Biochemist: The target is a HypC/HybG/HupF family hydrogenase formation chaperone from an unclassified Cellulomonas, and the binder is an antibody Fv.

Target: MCLGEVGRVVELRRGGWARVHTADRTVAVSLVTLDAPVEVGDWVVMHAGFALDRLSVAEAQDALALRAGLSPAATAAPRTPLEGSA

Starting Fv: VH: QVQLQQPGTELVKPGASVKLSCKASGYTFTDYLMHWVKQRPGQGLEWIGHILPSKGLTNYNEKFKRMATLTVDKSSSTAYMQLSSLTSEDSAVYYCARTKEEHYNIIAYWGQGTSVTVSS VL: EIQMTQTTSSLSASLGDRVTISCRASQDIDDNLNWYQQKPDGTVKLLIYYASKLQSGVPSRFSGSGSGTDYSLTISNLEQEDIATYFCQQHDDIQLTFGGGTKLEIK

A model of the two together, with the target as the first chain:
Amino acid sequence: MCLGEVGRVVELRRGGWARVHTADRTVAVSLVTLDAPVEVGDWVVMHAGFALDRLSVAEAQDALALRAGLSPAATAAPRTPLEGSA
Amino acid sequence: QVQLQQPGTELVKPGASVKLSCKASGYTFTDYLMHWVKQRPGQGLEWIGHILPSKGLTNYNEKFKRMATLTVDKSSSTAYMQLSSLTSEDSAVYYCARTKEEHYNIIAYWGQGTSVTVSS
Amino acid sequence: EIQMTQTTSSLSASLGDRVTISCRASQDIDDNLNWYQQKPDGTVKLLIYYASKLQSGVPSRFSGSGSGTDYSLTISNLEQEDIATYFCQQHDDIQLTFGGGTKLEIK
């Protein structure tokens, strides 16, 4: 299952889109898929230039840790593990 | 190899609509944005909009959103653009174009374009 | 929307010349700039993306430079096949815009 890319909103623009900072760049992202307004500083998961969902800070931290490939969960409950779990 | 196949020409009467096709091959159609770009004879390029085929999500240039509609047929790997209420200003070459691998925001592979002529 | 300006609409040069084509954005676009080549037959190719990165298969005599609002495409050692119109394009905004193009001719 593709998790999409995680980023943080750094600027809102007219016309339902935002600039979103990812790991190494800032990209333009459409917000048409979201059902409620976003604010600067909010986290989103996105695919192909569309924001698919908003994330809480805790959800964003979990998603970023998963993408970083950390496996501290070797003793944790079985779930989608970090790197090496496929 | 990425290929985007477009018909060469379309003749249309003023006030009518036309549906332009872009048949994709050589890649997984649903993975990449498809863009549409207009070029009037002897002039520059204007972005019309793009569509994400997997979800049918679109963004349009405000200038074109009242006349252009982007759709896809996933089963045939074909993108479509319908243009309505055509005038002579709509006589142009219309390109479909796909984004680069790993950079959804960079247009990289272009069709050869369809020349639309609007005349009575 | 972000306006892209190529003030030189046409340019003549000799084979072997070094040619520079300029592009200016109406605001900082953070290197979100591509260069395209359109041959006389209408064929369009990506040359440079992200201001300075060379697309696969493009000859190394093409290079891109600049930052902020001011960008350039340079063609070293001009060849006959380089007769084309060159467009810059920004993708800092969802509303993509192109420069007006610079037509390059060999004299």
């Amino acid at each position: 299952m593709c998790l999409g890319e995680v980023g943080r909103v750094v600027e809102l623009r007219r016309g339902g889109w935002a600039r979103v900072h990812t790991a190494d760049r800032t990209v333009a992202v459409s917000l048409v898929t979201l059902d409620a307004p976003v604010e600067v500083g909010d986290w989103v998961v996105m695919h192909a230039g569309f924001a698919l969902d908003r994330l809480s800070v805790a959800e964003a931290q979990d998603a970023l840790a998963l993408r970083a490939g950390l496996s501290p969960a070797a003793t944790a409950a079985p779930r989608t593990p970090l790197e090496g779990s496929a | 190899q990425v290929q985007l196949q477009q018909p060469g020409t379309e003749l249309v009467k003023p006030g009518a609509s036309v549906k332009l096709s872009c048949k994709a091959s050589g890649y997984t159609f649903t993975d990449y944005l498809m863009h549409w770009v207009k070029q009037r004879p002897g002039q520059g390029l204007e972005w019309i909009g793009h569509i994400l085929p997997s979800k049918g999500l679109t963004n349009y240039n405000e200038k074109f959103k009242r006349m252009a509609t982007l759709t896809v047929d996933k089963s045939s790997s074909t993108a479509y653009m319908q243009l309505s209420s055509l005038t002579s200003e709509d006589s142009a070459v219309y390109y479909c174009a796909r984004t680069k691998e790993e950079h959804y925001n960079i247009i990289a592979y272009w069709g050869q374009g369809t020349s639309v002529t609007v005349s009575s | 929307e972000i306006q892209m300006t190529q003030t030189t609409s046409s340019l003549s040069a000799s084979l072997g010349d070094r040619v520079t084509i300029s592009c200016r954005a109406s605001q900082d676009i953070d290197d979100n700039l591509n260069w395209y080549q359109q041959k006389p037959d209408g064929t369009v190719k990506l040359l440079i993306y992200y201001a300075s990165k060379l697309q696969s298969g493009v000859p190394s005599r093409f290079s891109g430079s600049g930052s902020g609002t001011d960008y350039s495409l340079t063609i070293s050692n001009l060849e006959q096949e380089d007769i084309a119109t060159y467009f810059c394009q920004q993708h800092d905004d969802i509303q993509l815009t192109f420069g007006g193009g610079t037509k390059l001719e060999i004299k």

Where is the site?

Structural biologist: On strands bearing Trp17, Arg19, Arg25 and Val27 through Ser30, and around the Ala48–Gly49 loop beside Phe50. Antibody residues carry H: or L: for heavy or light chain, numbered sequentially; unprefixed residues are the target's. All structures and binding effects here are computed, not measured.

Biochemist: H:Tyr104, in CDR-H3, rests against Val27, Ala48 and Gly49 and hydrogen-bonds to the Ala28 backbone. Does phenylalanine in place of H:Tyr104 hurt binding?

Structural biologist: No, predicted binding is essentially unchanged. The hydrogen bond goes, as does L:Ile94's contact with Val29, but the ring keeps its packing. The hydroxyl seems dispensable.

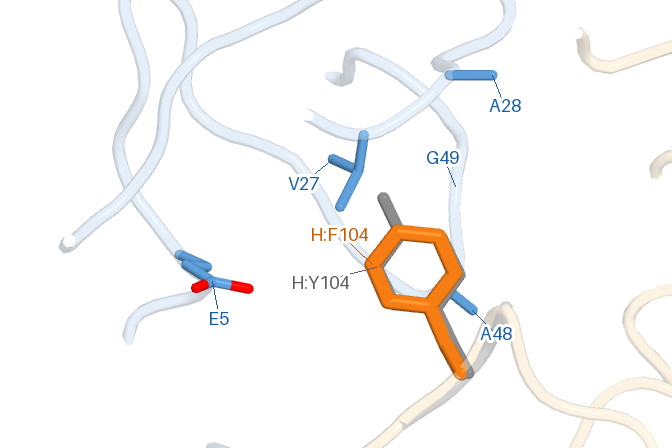
Phenylalanine in place of H:Tyr104 near Val27, Ala28, Ala48 and Gly49, with the old side chain gray, the new one orange and target residues blue. Here and below, any dashes link polar atoms that lie close in one sampled model; only those that persist from model to model count as bonds in the text.

Biochemist: H:Thr58 only grazes Phe50. With valine in place of H:Thr58, does the mutant bind more tightly than the current lead, our starting Fv?

Structural biologist: No, about as tightly, by prediction. The similarly shaped valine stays just as peripheral.

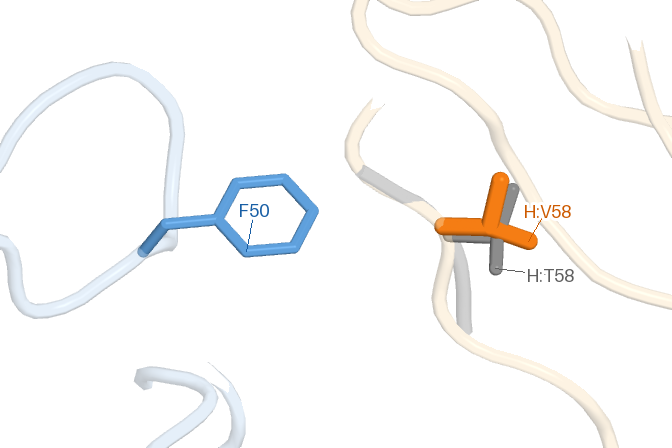
Valine in place of H:Thr58, with Phe50.

Biochemist: H:Leu33, in CDR-H1, lies against Ala48. What happens with phenylalanine in place of H:Leu33?

Structural biologist: Predicted binding falls sharply, and no reliable complex emerges. Perhaps the larger ring cannot fit against that loop.

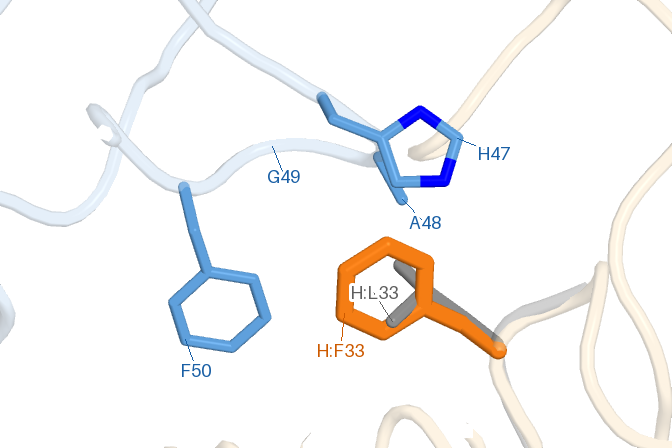
Phenylalanine in place of H:Leu33, overlaid on the earlier pose near Ala48 and Phe50.

Biochemist: L:Asp30 forms a salt bridge with Arg19. Is the effect of arginine in place of L:Asp30 positive, negative or null?

Structural biologist: Essentially null in the prediction, although a positive charge now sits near Arg19. That bridge probably contributes little.

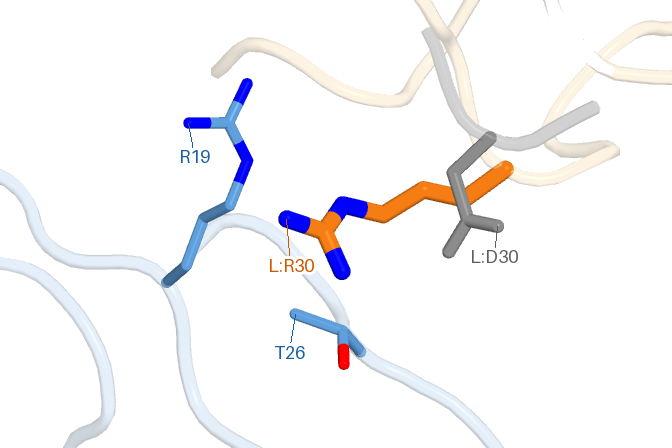
Arginine in place of L:Asp30, with Arg19 and Thr26.

Biochemist: H:His103 brushes Arg25, next to H:Tyr104 on its Val27–Ala48–Gly49 patch. Do tyrosine in place of H:His103 and histidine in place of H:Tyr104 together hurt?

Structural biologist: No, computed binding holds about level. The new tyrosine leans on Arg25, while histidine covers the patch without the Ala28 hydrogen bond. Either both matter little or they offset each other.

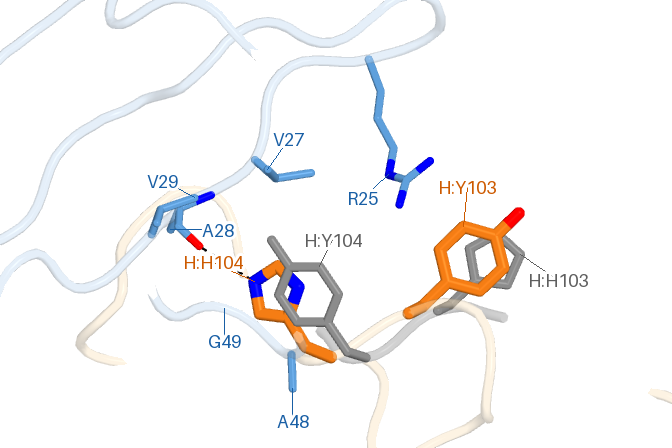
Tyrosine in place of H:His103 and histidine in place of H:Tyr104, near Arg25, Val27, Ala48 and Gly49.

Biochemist: L:Ile94, in CDR-L3, nestles against Trp17, Ala28 and Val29. Does glutamate in place of L:Ile94 tighten binding?

Structural biologist: No, it is predicted to bind less tightly. The pose shifts, glutamate pairs with Arg13, and L:Asp92 gains a backbone hydrogen bond with Arg19. Of the old packing, only Trp17 remains, and the polar gains apparently cannot compensate.

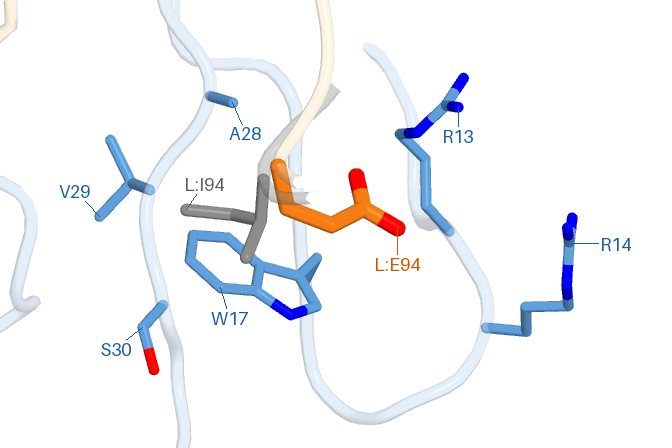
Glutamate in place of L:Ile94, with Arg13, Trp17, Ala28 and Val29.

Biochemist: H:Leu57 contacts Thr33 and Phe50, while H:His103 skims Arg25. What happens with alanine in place of H:Leu57 and phenylalanine in place of H:His103?

Structural biologist: Predicted binding drops steeply, with no dependable pose. I suspect the lost leucine bulk, since position 103 tolerates tyrosine, but neither replacement appears alone.

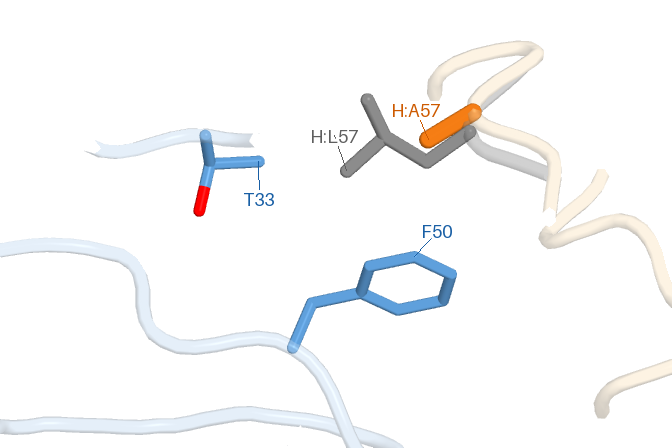
Alanine in place of H:Leu57, overlaid on the earlier pose near Thr33 and Phe50.

Biochemist: Back to H:Tyr104, with its packing and its Ala28 hydrogen bond. What is the effect of glutamate in place of H:Tyr104?

Structural biologist: About null for predicted affinity. The pose moves and glutamate finds no lasting partner. The contacts don't explain this tolerance, but the ring appears inessential in this lead.

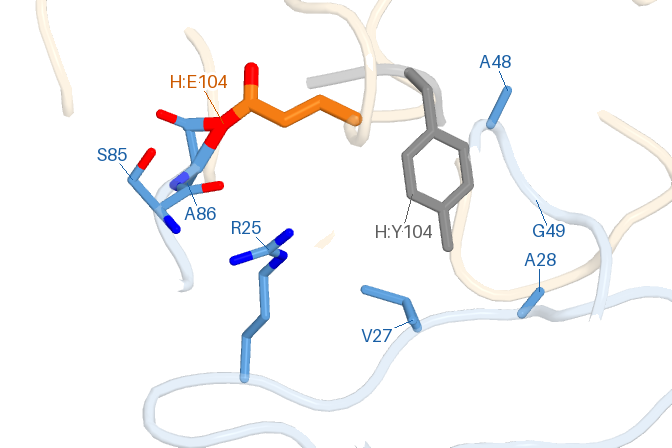
Glutamate in place of H:Tyr104, with Arg25, Val27, Ala48 and Gly49.

Biochemist: H:Ile106 has no stable target contact, and H:His103 hardly reaches Arg25. Do tyrosine in place of H:His103 and threonine in place of H:Ile106 hurt?

Structural biologist: No, modelled binding stays much the same. Tyrosine lies against Arg25 and threonine remains uninvolved. H:Glu102 gains a backbone hydrogen bond with Arg25, and H:Leu52 reaches His47, so more contacts need not mean a better design.

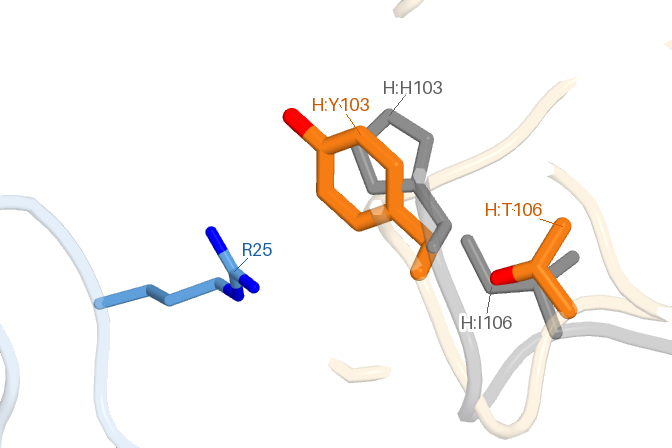
Tyrosine in place of H:His103 and threonine in place of H:Ile106, with Arg25.

Biochemist: In CDR-H2, H:Lys55 grazes the target's Leu52, while H:Asn59 hydrogen-bonds to Ser30 and touches Phe50. With leucine in place of H:Lys55 and threonine in place of H:Asn59, is binding tighter?

Structural biologist: Yes, it is predicted to be tighter, and this mutant becomes the current lead. Leucine only skims the target's Leu52, and threonine only skims Ser30 and Phe50, though L:Asp92 gains a backbone hydrogen bond with Arg19. These contacts don't readily explain the gain, and neither replacement can take sole credit.

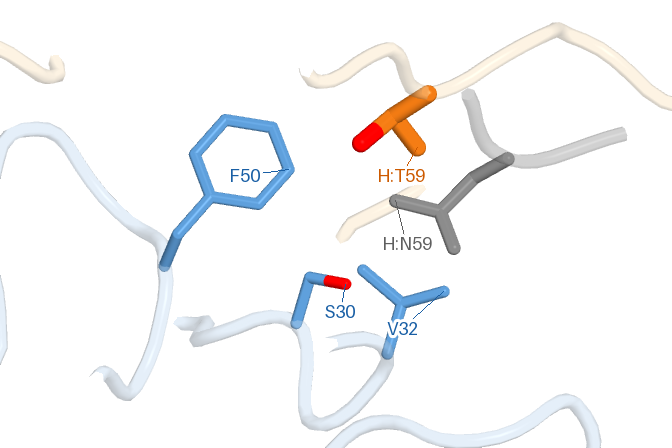
Threonine in place of H:Asn59, with Ser30, Val32 and Phe50.

Biochemist: L:Ile94 now touches Trp17, Ala28, Val29 and Ser30. What happens with phenylalanine in place of L:Ile94?

Structural biologist: Expected binding goes far down. The ring keeps Trp17, Ala28 and Val29 but loses Ser30. Elsewhere, L:Tyr50 hydrogen-bonds to Arg25 and L:Asp93 pairs with Arg13. Hydrophobicity alone seems insufficient; shape probably matters too.

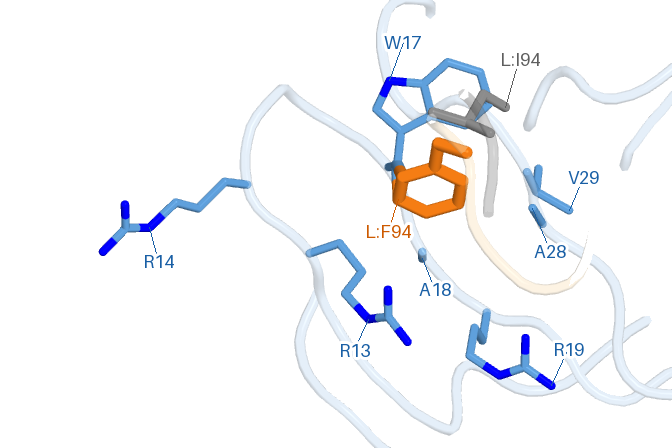
Phenylalanine in place of L:Ile94, with Arg13, Trp17, Ala28 and Val29.

Biochemist: And at that same spot, what is the effect of proline in place of L:Ile94?

Structural biologist: Strongly negative, by prediction. Proline retains Trp17 and Ala28 but misses Val29 and Ser30. L:Asp93 leaves Trp17 for a salt bridge with Arg13, and H:Thr59 meets Trp17. Proline may be too short, or may constrain the loop awkwardly.

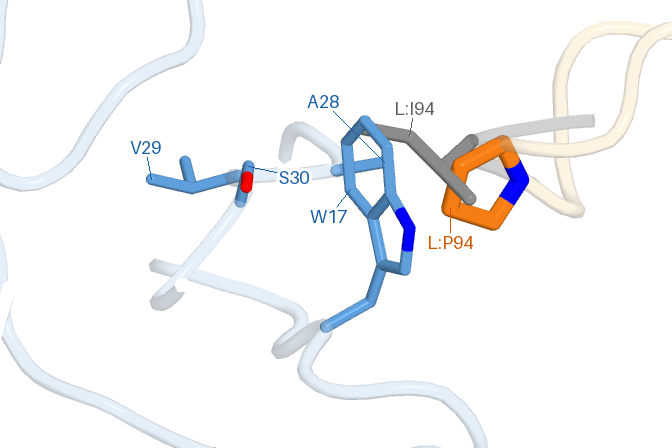
Proline in place of L:Ile94, with Trp17, Ala28, Val29 and Ser30.

Biochemist: In the current lead, H:Tyr104 rests on just Ala48 and Gly49. Does phenylalanine in place of H:Tyr104 hurt here?

Structural biologist: No, it is predicted to help, and we carry it forward. The ring now reaches Val27 too. Tyrosine has no Ala28 hydrogen bond to lose in this background, which may explain why a previously neutral replacement pays off.

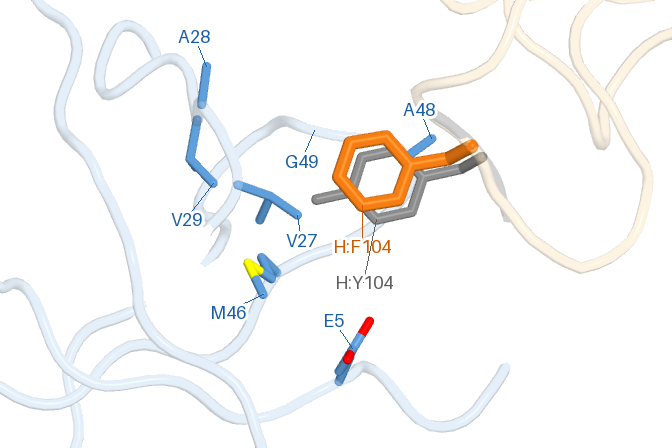
Phenylalanine in place of H:Tyr104, with Val27, Ala48 and Gly49.

Biochemist: L:Asp92 holds Arg19 through a salt bridge and a backbone hydrogen bond. Does glutamate in place of L:Asp92 bind more tightly than the current lead?

Structural biologist: Yes, more tightly in the prediction, so it joins the lead. Both interactions survive, and the side chain also lies along Arg19. The extra methylene probably adds packing while preserving the charge pair.

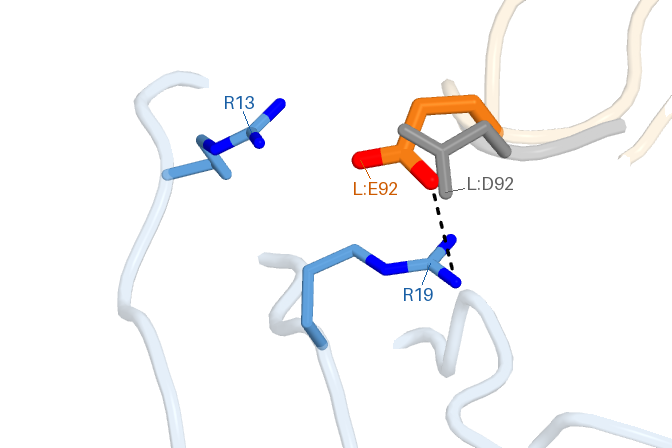
Glutamate in place of L:Asp92, with Arg13 and Arg19.

Biochemist: L:Ile94 presently contacts Trp17, Ala28 and Ser30. What happens with glutamine in place of L:Ile94?

Structural biologist: Predicted binding falls a long way. Only the Trp17 contact remains. Glutamine is uncharged, so the trouble at this position is likely losing isoleucine's branched, nonpolar fit.

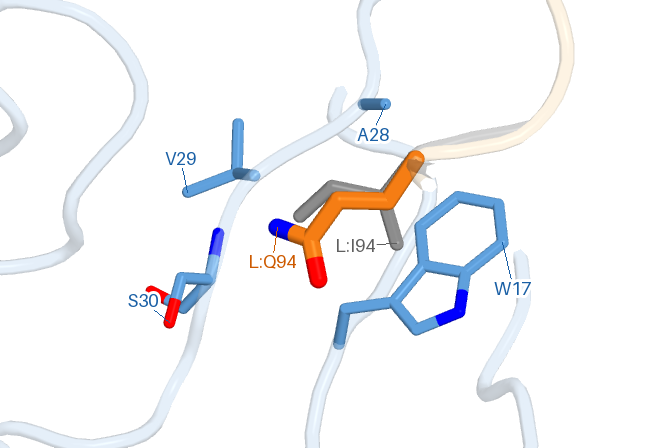
Glutamine in place of L:Ile94, with Trp17, Ala28 and Ser30.

Biochemist: H:Leu52 sits against His47, Ala48 and Phe50, and H:Phe104 against Val27, Ala48 and Gly49. What is the effect of isoleucine in place of both H:Leu52 and H:Phe104?

Structural biologist: Heavily negative in the prediction, with no trustworthy pose. Branching near the backbone may spoil the fit around Ala48, but I cannot say which replacement is responsible.

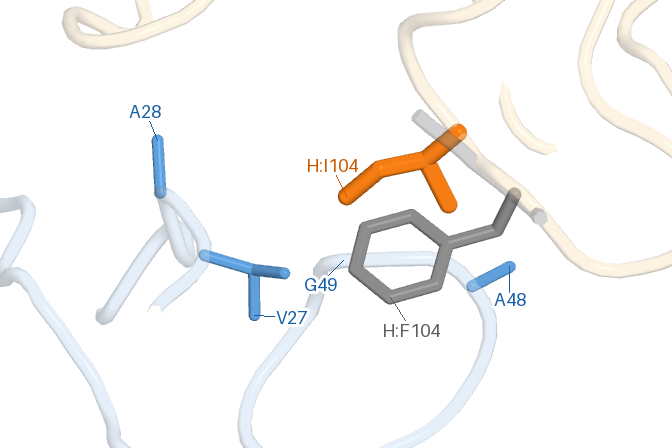
Isoleucine in place of H:Phe104, overlaid on the earlier pose near Val27, Ala48 and Gly49.

Biochemist: Take H:Leu52 alone, against His47, Ala48 and Phe50. Does lysine in place of H:Leu52 hurt?

Structural biologist: Yes, it badly hurts predicted binding. Lysine still touches Ala48 and Phe50 and hydrogen-bonds to His47, but that probably cannot repay the cost of putting a charge against a largely nonpolar surface.

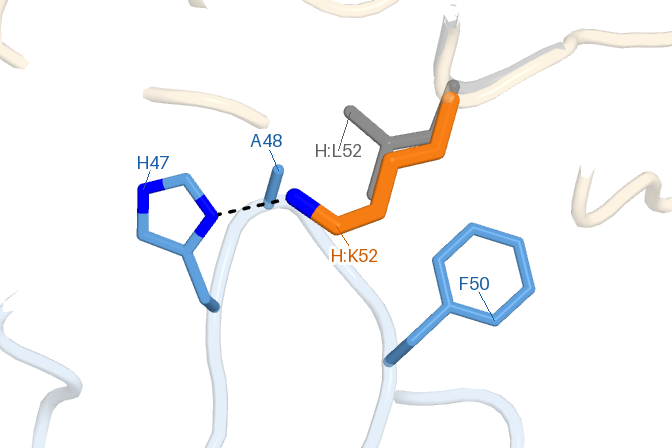
Lysine in place of H:Leu52, with His47, Ala48 and Phe50.

Biochemist: Which design comes out best overall?

Structural biologist: The one carrying H:Leu55, H:Thr59, H:Phe104 and L:Glu92. Its interface is confidently modelled, and it is predicted to bind far better than the starting Fv.

Final Fv: VH: QVQLQQPGTELVKPGASVKLSCKASGYTFTDYLMHWVKQRPGQGLEWIGHILPSLGLTTYNEKFKRMATLTVDKSSSTAYMQLSSLTSEDSAVYYCARTKEEHFNIIAYWGQGTSVTVSS VL: EIQMTQTTSSLSASLGDRVTISCRASQDIDDNLNWYQQKPDGTVKLLIYYASKLQSGVPSRFSGSGSGTDYSLTISNLEQEDIATYFCQQHEDIQLTFGGGTKLEIK

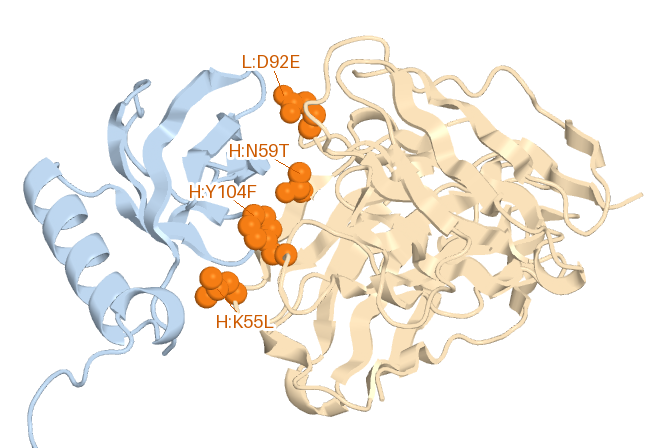
The final complex, with the target pale blue, the binder pale orange and side chains that differ from the start as orange spheres.

Biochemist: So what does this target want from a binder?

Structural biologist: The predictions favor well-fitted nonpolar side chains. H:Leu33, H:Leu52 and H:Leu57, together with H:His50, gather around Ala48 and Phe50, while L:Ile94 meets Trp17, Ala28 and Ser30 and outperforms every substitute tried. Position H:104 is forgiving at first, but prefers phenylalanine to tyrosine once H:Leu55 and H:Thr59 are present. Arg19 is best served by glutamate at L:92.

They disfavor a bulky ring at H:33, lysine at H:52, and polar, aromatic or proline residues at L:94. Shrinking H:Leu57 is suspect, though it is only seen in a paired replacement. Peripheral changes at H:58 and L:30 do little, and new salt bridges or hydrogen bonds do not appear to rescue a poorer hydrophobic fit.